The target is a zinc ribbon-containing protein from Aeromonas.

Target sequence: MPIFGNKDKFQYSKAAAFSNTYTSGHNPPAPGIFECQECNKEMVMNRAADPLPPCSACDGKTWLLVAAPKGEV

Starting antibody Fv, numbered sequentially along each chain: VH: EVQLVQSGAEVKKPGASVKVSCKASGYTFTKRSIYWVRQAPGQGLEWIGEIYPKDGDTNFNEKFKSRATLTVDTSTSTAYLELSSLRSEDTAVYYCARLRSESYWGQGTLVTVSS VL: DIQMTQSPSSLSASVGDRVTITCKASQNIEDYLAWFQQKPGKAPKGLIYSADELQSGVPSRFSGSGSGTDFTLTISSLQPEDFATYYCQQSWSLSLTFGQGTKVEIK

Predicted starting complex, target first:
């Protein structure tokens, strides 16, 4: 799970972007922190223009968005 | 210990097909992709495609997409590459591999295509 | 496709030399880069993954560095068993690509 040091700078969101899963080879919905759904490896996507890669640890291709800049979702 | 053991060498005529097997052991077969890579004599490494055994999802080098078929048999932990419409330039050693983190390679399968 | 360009394509070196091989990606690939060693008639062998992570069983004289587009494999003191061809490979995209190889020969 991602960690943070400034809890007051984070807010919970029920936006569909955080409940959907996303597939490698497609662009993510936003830049942010993603979690591999096969092995839980965390990955940062810096740009929504970059297609999601396969997981570098396990070849898993299904990602969950776990954190994002507010204006991007 | 992770091992990938491939089927033996093949000699084929132009226009034929070949099917190479790759038996995996030492890890959970459904959790990692099998990559297929070939090397023509004196040449570098060329990626053919990838199959993810859990769901059978595949990705191909566009060069091979029309002629290559990747399958798995999860009950035997075996992956297969079938290459059809063979040409002399398909003569190469064909490897299966597990990549991305620590890599493991099969011993290679020489496929010779000659008239 | 992401092009991977190795330099040099070949080099001659003596046992004990420090050898440096570079690999350049045509776009940012983060740290999604691996290095392989291949001897004639043998399958490739993994050396480095994730740009700088040493694979188990690989001697510590091998090291990798770099991120983004510019990557380096270094052999700190070349040994007789290190004469081989070396390949880099990116895995940032679904379309994997290899560098053209660097042959390290005995001087």
């Amino acid at each position: 799970m991602p960690i943070f040091g400034n809890k007051d700078k984070f807010q919970y969101s029920k936006a569909a972007a955080f409940s959907n899963t996303y597939t490698s080879g497609h662009n993510p919905p936003a830049p942010g922190i993603f979690e591999c759904q096969e092995c839980n490896k965390e990955m940062v996507m810096n740009r929504a223009a970059d297609p999601l890669p396969p997981c570098s640890a396990c070849d898993g291709k299904t990602w969950l968005l776990v954190a994002a800049p507010k204006g991007e979702v | 210990e992770v091992q990938l053991v491939q089927s033996g060498a093949e000699v084929k005529k132009p226009g034929a097909s070949v099917k190479v097997s790759c038996k995996a052991s030492g890890y959970t077969f459904t959790k990692r992709s099998i990559y297929w890579v070939r090397q023509a004599p004196g040449q570098g490494l060329e990626w053919i495609g990838e199959i993810y055994p859990k769901d059978g999802d595949t990705n191909f080098n566009e060069k091979f997409k029309s002629r290559a078929t990747l399958t798995v048999d999860t009950s035997t932990s075996t992956a297969y590459l079938e290459l059809s419409s063979l040409r002399s330039e398909d003569t190469a050693v064909y490897y299966c591999a597990r990549l991305r983190s620590e890599s493991y390679w099969g011993q290679g399968t020489l496929v010779t295509v000659s008239s | 496709d992401i092009q991977m360009t190795q330099s040099p394509s070949s080099l001659s070196a003596s046992v004990g030399d420090r050898v440096t091989i570079t690999c350049k990606a045509s776009q940012n690939i983060e740290d999604y880069l691996a290095w392989f060693q291949q001897k004639p008639g043998k399958a490739p062998k993994g050396l480095i993954y994730s740009a700088d992570e040493l694979q188990s069983g690989v001697p510590s004289r091998f090291s990798g560095s770099g991120s983004g587009t510019d990557f380096t494999l270094t052999i700190s003191s070349l040994q007789p068993e290190d004469f081989a061809t070396y390949y880099c490979q990116q895995s940032w995209s679904l379309s994997l690509t290899f560098g053209q190889g660097t042959k390290v020969e005995i001087k």

All structures here are computer models, and all effects on binding are predicted from them rather than measured.

The first variant is heavy-chain S33N+D57N+R100N. In the starting design, which serves as the parent, S33 hydrogen-bonds through its backbone to target D59, and D57 grazes target K61. R100, in CDR-H3, forms a salt bridge with target D59 and lies against P54 and S56. Predicted affinity is much lower, and the model finds no reliable binding arrangement. Removing the positive charge beside D59 is a plausible cause, though the substitutions cannot be separated.

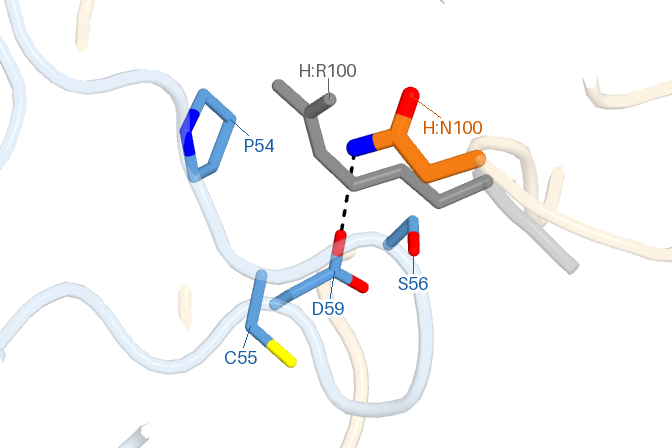
Heavy-chain R100N near target P54, S56 and D59, with the old side chain gray, the new one orange and target residues blue. The close-ups each come from a single predicted structure, whose polar contacts are dashed; the description keeps to bonds found in a majority of the models.

Next come heavy-chain R32I+R100L and light-chain Y32L. Both arginines pair with target D59, and R32 also hydrogen-bonds to the target's A57 backbone. Y32 rests on target P53 and S56. The predicted effect is strongly negative, leaving no dependable structure. Aliphatic side chains can fill space, but they offer an aspartate neither charge nor hydrogen bonds.

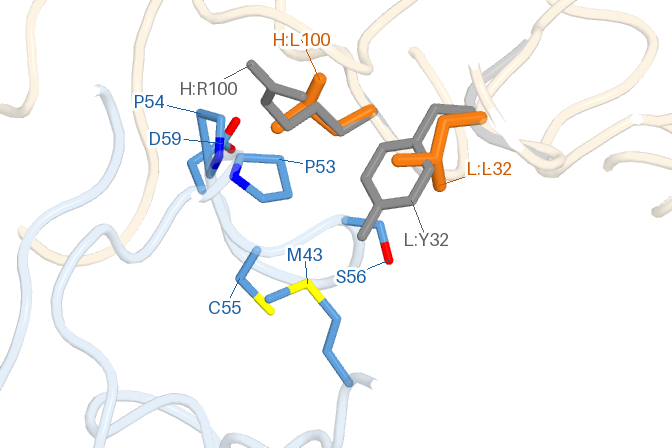
Heavy-chain R100L and light-chain Y32L, overlaid on the parent's pose, near target P53, S56 and D59.

Heavy-chain Y35R+E50M replaces a tyrosine that hydrogen-bonds to target D59 and a glutamate that pairs with target K61 while sitting close to D59's like charge. This is expected to hurt greatly, and the antibody's placement becomes uncertain. Adding a positive charge near D59 looks attractive, but the lost tyrosine bond and lysine pairing may matter more.

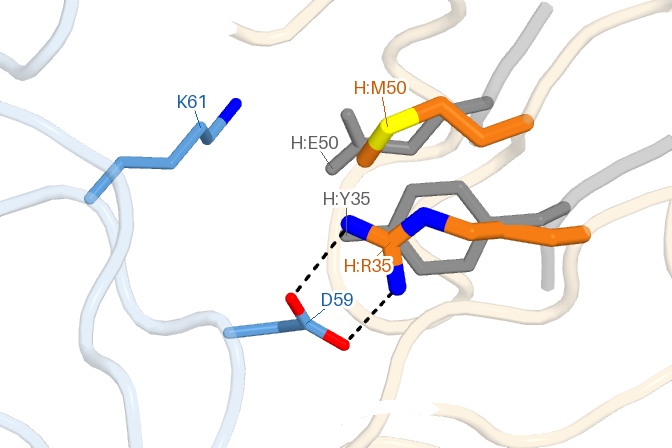
Heavy-chain Y35R+E50M with target D59 and K61.

In heavy-chain S33W+D57L+S101Y, three small polar residues grow larger. S33 sits against target D59, while D57 only brushes target K61, and S101 target S56 and A57. The modelled interaction gets much weaker, with no trustworthy complex to inspect. Crowding against the target loop is one possible explanation.

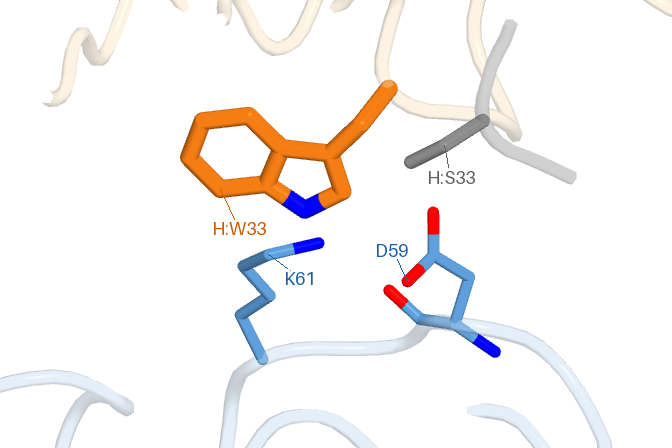
Heavy-chain S33W with target D59 and K61.

Heavy-chain Y35N+R100P with light-chain L94N changes two partners of target D59, plus a leucine touching target S24, G25, P54 and K61. Predicted affinity falls sharply and the binding mode is unresolved. Asparagine may be too short to stand in for tyrosine, and proline both removes the charge and constrains CDR-H3.

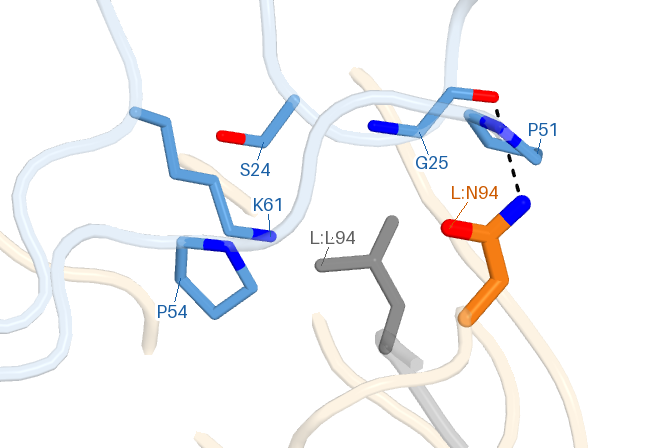
Light-chain L94N near target S24, G25, P54 and K61.

Heavy-chain R32T and light-chain Y32P alter residues that meet the target's A57 to D59 stretch and its P53 and S56, respectively. The predicted effect is large and negative, again without a credible arrangement. Both replacements are short and probably cannot reach the same surfaces.

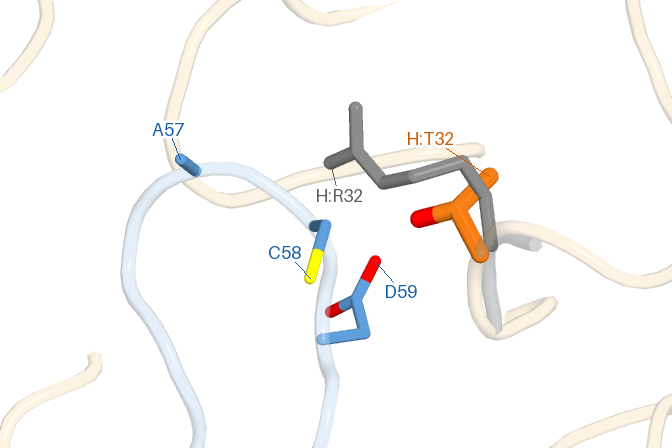
Heavy-chain R32T, overlaid on the parent's pose, with target A57, C58 and D59.

The next variant joins heavy-chain Y52M+K54D to light-chain L94Y. Y52 leans on target D59, K54 pairs with target E38, and L94 lies by target G25 and P54. These changes are expected to hurt badly, and the model cannot place the antibody with certainty. Charge reversal opposite E38 could be responsible, as could the larger ring at light-chain 94.

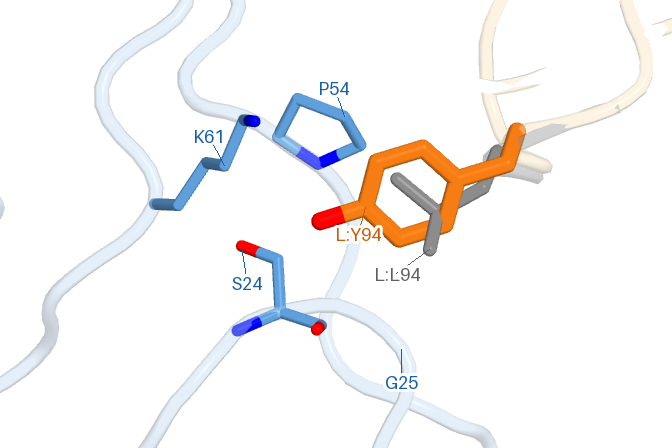
Light-chain L94Y near target S24, G25, P54 and K61.

Heavy-chain Y52D+S101G removes the ring against target D59 and the serine that skims target S56 and A57. Predicted affinity is much higher, and this variant becomes the parent. The antibody shifts: D52 forms a salt bridge with target K61, and G101 makes a backbone-to-backbone hydrogen bond with target S56. Heavy-chain R100 gains a bond to the target's P54 backbone and light-chain D31 pairs with target K41, although heavy-chain R32 loses its salt bridge to D59. Glycine probably lets CDR-H3 approach closely while aspartate complements the lysine, but their separate contributions are unknown.

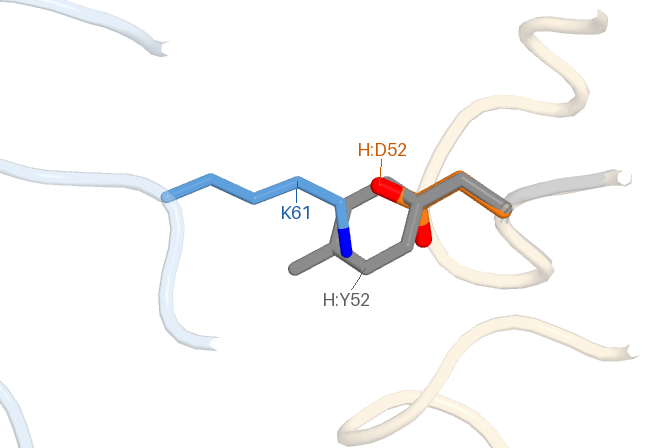
Heavy-chain Y52D beside target K61, with the old binder overlaid on the new pose.

Heavy-chain G101F is then combined with light-chain D31T+S50N. All three parent residues hydrogen-bond to target S56, and D31 also pairs with target K41. The modelled interaction weakens greatly. In a shifted complex, F101 lies on target S56, A57 and C58, T31 has no stable contact, and N50 scarcely reaches S56. The ring's added surface apparently cannot make up for the lost polar network.

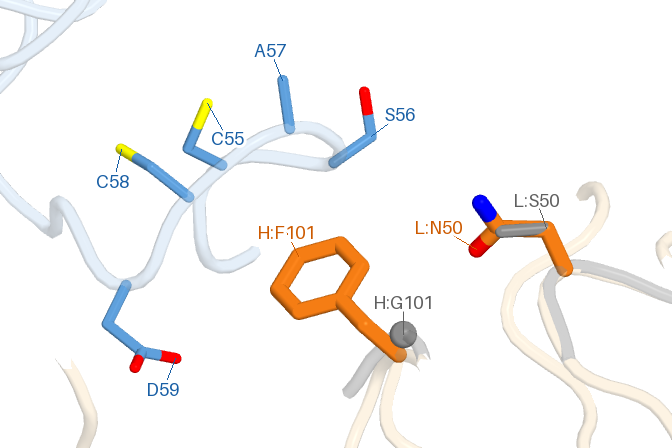
Heavy-chain G101F and light-chain S50N near target S56, A57 and C58, with the old binder overlaid on the new pose.

Heavy-chain D52Y+K54G+G101T changes the partner of target K61, a lysine now without lasting contacts, and the glycine bonded to target S56. The predicted effect is strongly negative. The antibody moves, Y52 only grazes the target, and T101 rests on target A57 without the backbone bond. Several starting contacts with target D59 return, suggesting a retreat toward the earlier arrangement.

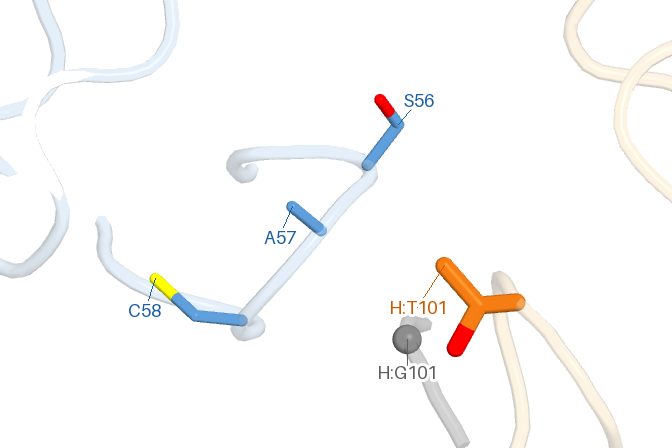
Heavy-chain G101T with target S56, A57 and C58.

In heavy-chain R32Y+G101K+S103Q, the arginine being replaced now pairs with target E38 and bonds to the target's C58 backbone. G101 holds target S56, while S103 has no regular partner. Predicted affinity is far lower, and no convincing complex emerges. Lost arginine contacts and a long side chain at 101 are both reasonable suspects.

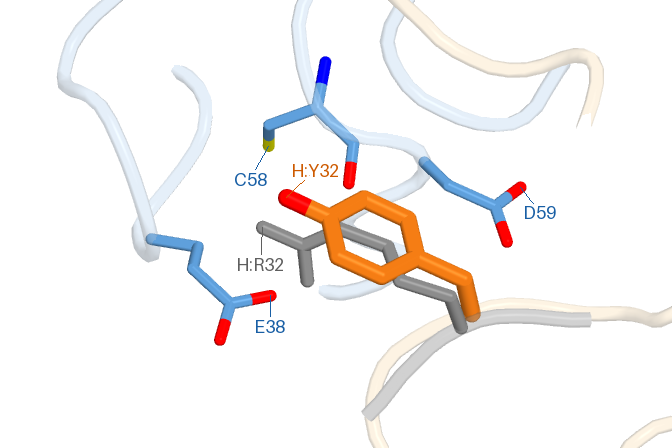
Heavy-chain R32Y, overlaid on the parent's pose, with target E38, C58 and D59.

Heavy-chain G101S with light-chain S50Q changes two residues that hydrogen-bond to target S56. The pair is expected to hurt substantially. Q50 keeps its bonds, but S101 bonds to the target's A57 backbone instead of S56. Heavy-chain D52 loses its salt bridge to target K61, and R100 its bond to target P54. This suggests that even serine is too large at 101, though the glutamine may contribute.

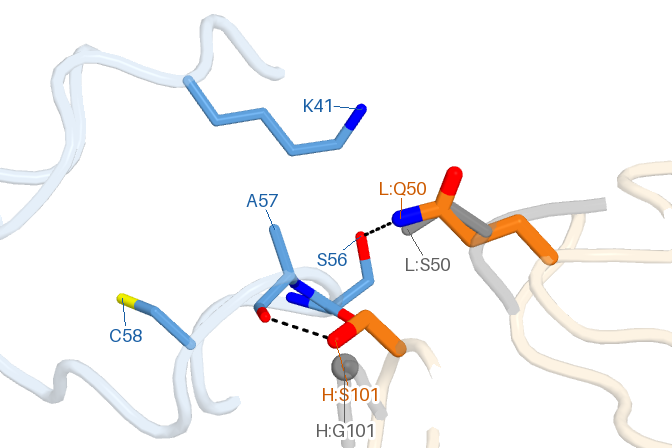
Light-chain S50Q and heavy-chain G101S near target K41, S56 and A57.

Light-chain D31E+Y32F lengthens the acid that meets target K41 and S56. It also removes the hydroxyl from a tyrosine that covers target M43, P53, C55 and S56 and bonds to the P54 backbone. Predicted affinity is essentially unchanged, and the parent stays. E31 keeps the salt bridge and F32 most of the packing, while both hydrogen bonds disappear. Charge and ring seem to matter more here than those bonds.

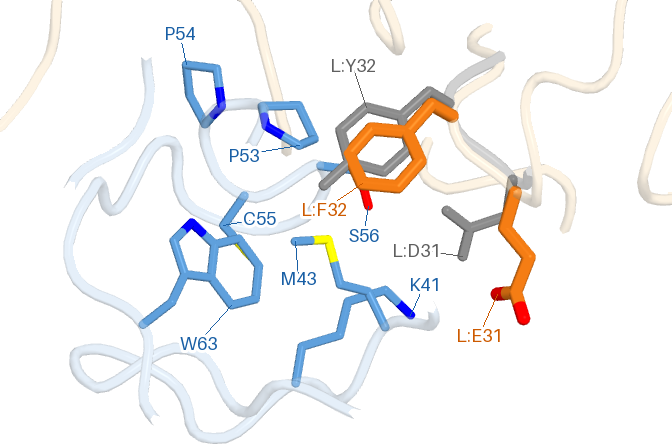
Light-chain D31E+Y32F with target K41, M43, P53, P54 and S56.

Heavy-chain R100D with light-chain Y32L replaces the arginine bound to target P54 and D59 and the ring over target M43 and P53. The modelled interaction gets far weaker, and its geometry is uncertain. Aspartate would probably repel D59, while leucine lacks the ring's broad face.

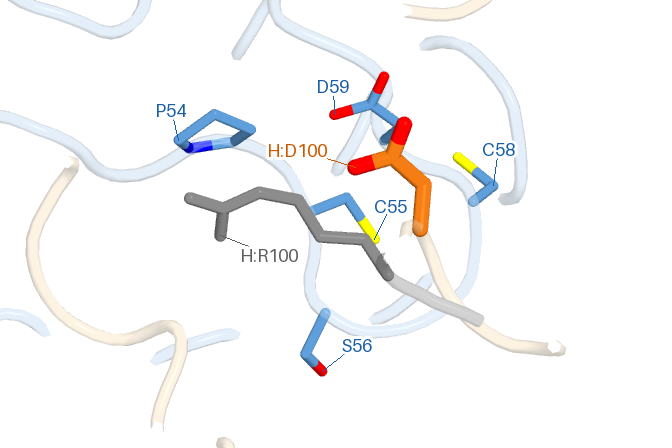
Heavy-chain R100D, overlaid on the parent's pose, near target P54, S56 and D59.

Light-chain D31E+Y32H+Y49D revisits the residues facing target K41 and P53, and adds a framework tyrosine that touches target A57. The predicted effect is negative. E31 has no steady partner this time, H32 retains only target P53, and D49 just brushes target S56. Since D31E was tolerated alongside phenylalanine, the reduced aromatic packing is the likelier cause.

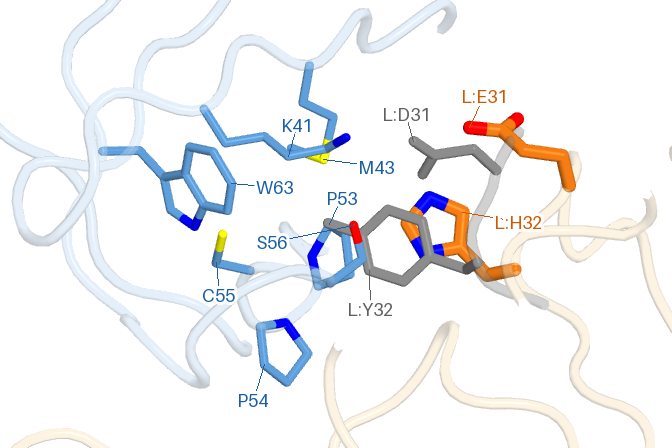
Light-chain D31E+Y32H with target K41, M43, P53 and S56.

Heavy-chain S33W accompanies light-chain D31E+Y49V. S33 bonds to target D59 and K61, D31 to target K41 and S56, and Y49 lies on target A57. Predicted affinity drops steeply. W33 still engages D59 but loses K61, and neither E31 nor V49 keeps a stable contact. Light-chain Y32 and S50 also lose bonds to the target backbone, so the light chain's fit appears to loosen.

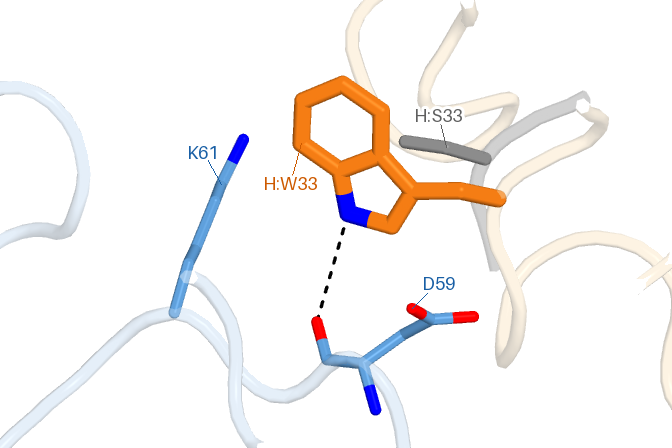
Heavy-chain S33W beside target D59 and K61.

Heavy-chain D57S with light-chain E30N+L94M acts at the rim. D57 has no persistent contact, E30 hydrogen-bonds to target N46, and L94 lightly touches target G25 and P54. The combination is expected to help and is carried forward. N30 bonds to the backbone of target V44, M94 grazes target G25 and P51, and S57 still has no steady partner. The new bond to a target strand may contribute, but the contacts do not clearly explain the gain.

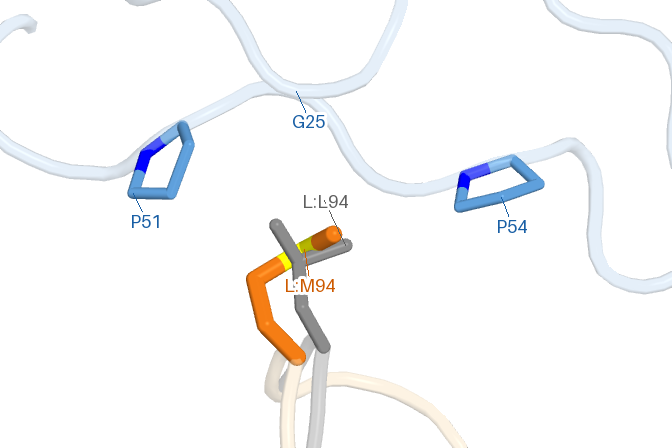
Light-chain L94M near target G25, P51 and P54.

This last variant is the best overall, with predicted affinity far above the start and a confidently modelled interface. It carries heavy-chain Y52D+D57S+S101G and light-chain E30N+L94M.

Final sequence: VH: EVQLVQSGAEVKKPGASVKVSCKASGYTFTKRSIYWVRQAPGQGLEWIGEIDPKDGSTNFNEKFKSRATLTVDTSTSTAYLELSSLRSEDTAVYYCARLRGESYWGQGTLVTVSS VL: DIQMTQSPSSLSASVGDRVTITCKASQNINDYLAWFQQKPGKAPKGLIYSADELQSGVPSRFSGSGSGTDFTLTISSLQPEDFATYYCQQSWSMSLTFGQGTKVEIK

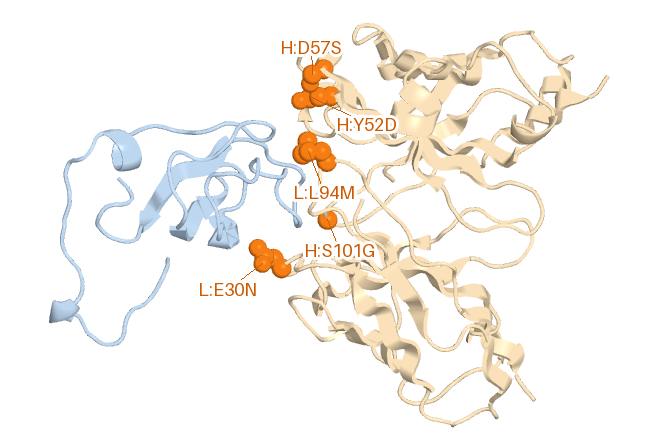
The final complex, with the target pale blue, the binder pale orange and side chains that differ from the start as orange spheres.

The predictions favor a close polar fit around the target's P53 to K61 loop, though every position was tested only in combination. Target D59 is best served by arginine at heavy-chain 100, supported by S33 and Y35, with heavy-chain R32 holding the neighboring C58 backbone. Target S56 suits glycine at heavy-chain 101 and a hydrogen-bonding side chain at light-chain 50. The flanking target lysines favor acids: heavy-chain D52 for K61 and light-chain D31 for K41.

The target's M43, M45 and P53 patch favors aromatic cover, from tyrosine or phenylalanine at light-chain 32 and the unchanged W92. Light-chain Y49 covers target A57, and N30 reaches the target's V44 backbone. The models argue against replacing either heavy-chain arginine, adding a side chain at heavy-chain 101, enlarging heavy-chain 33, or trading the light-chain rings for smaller residues.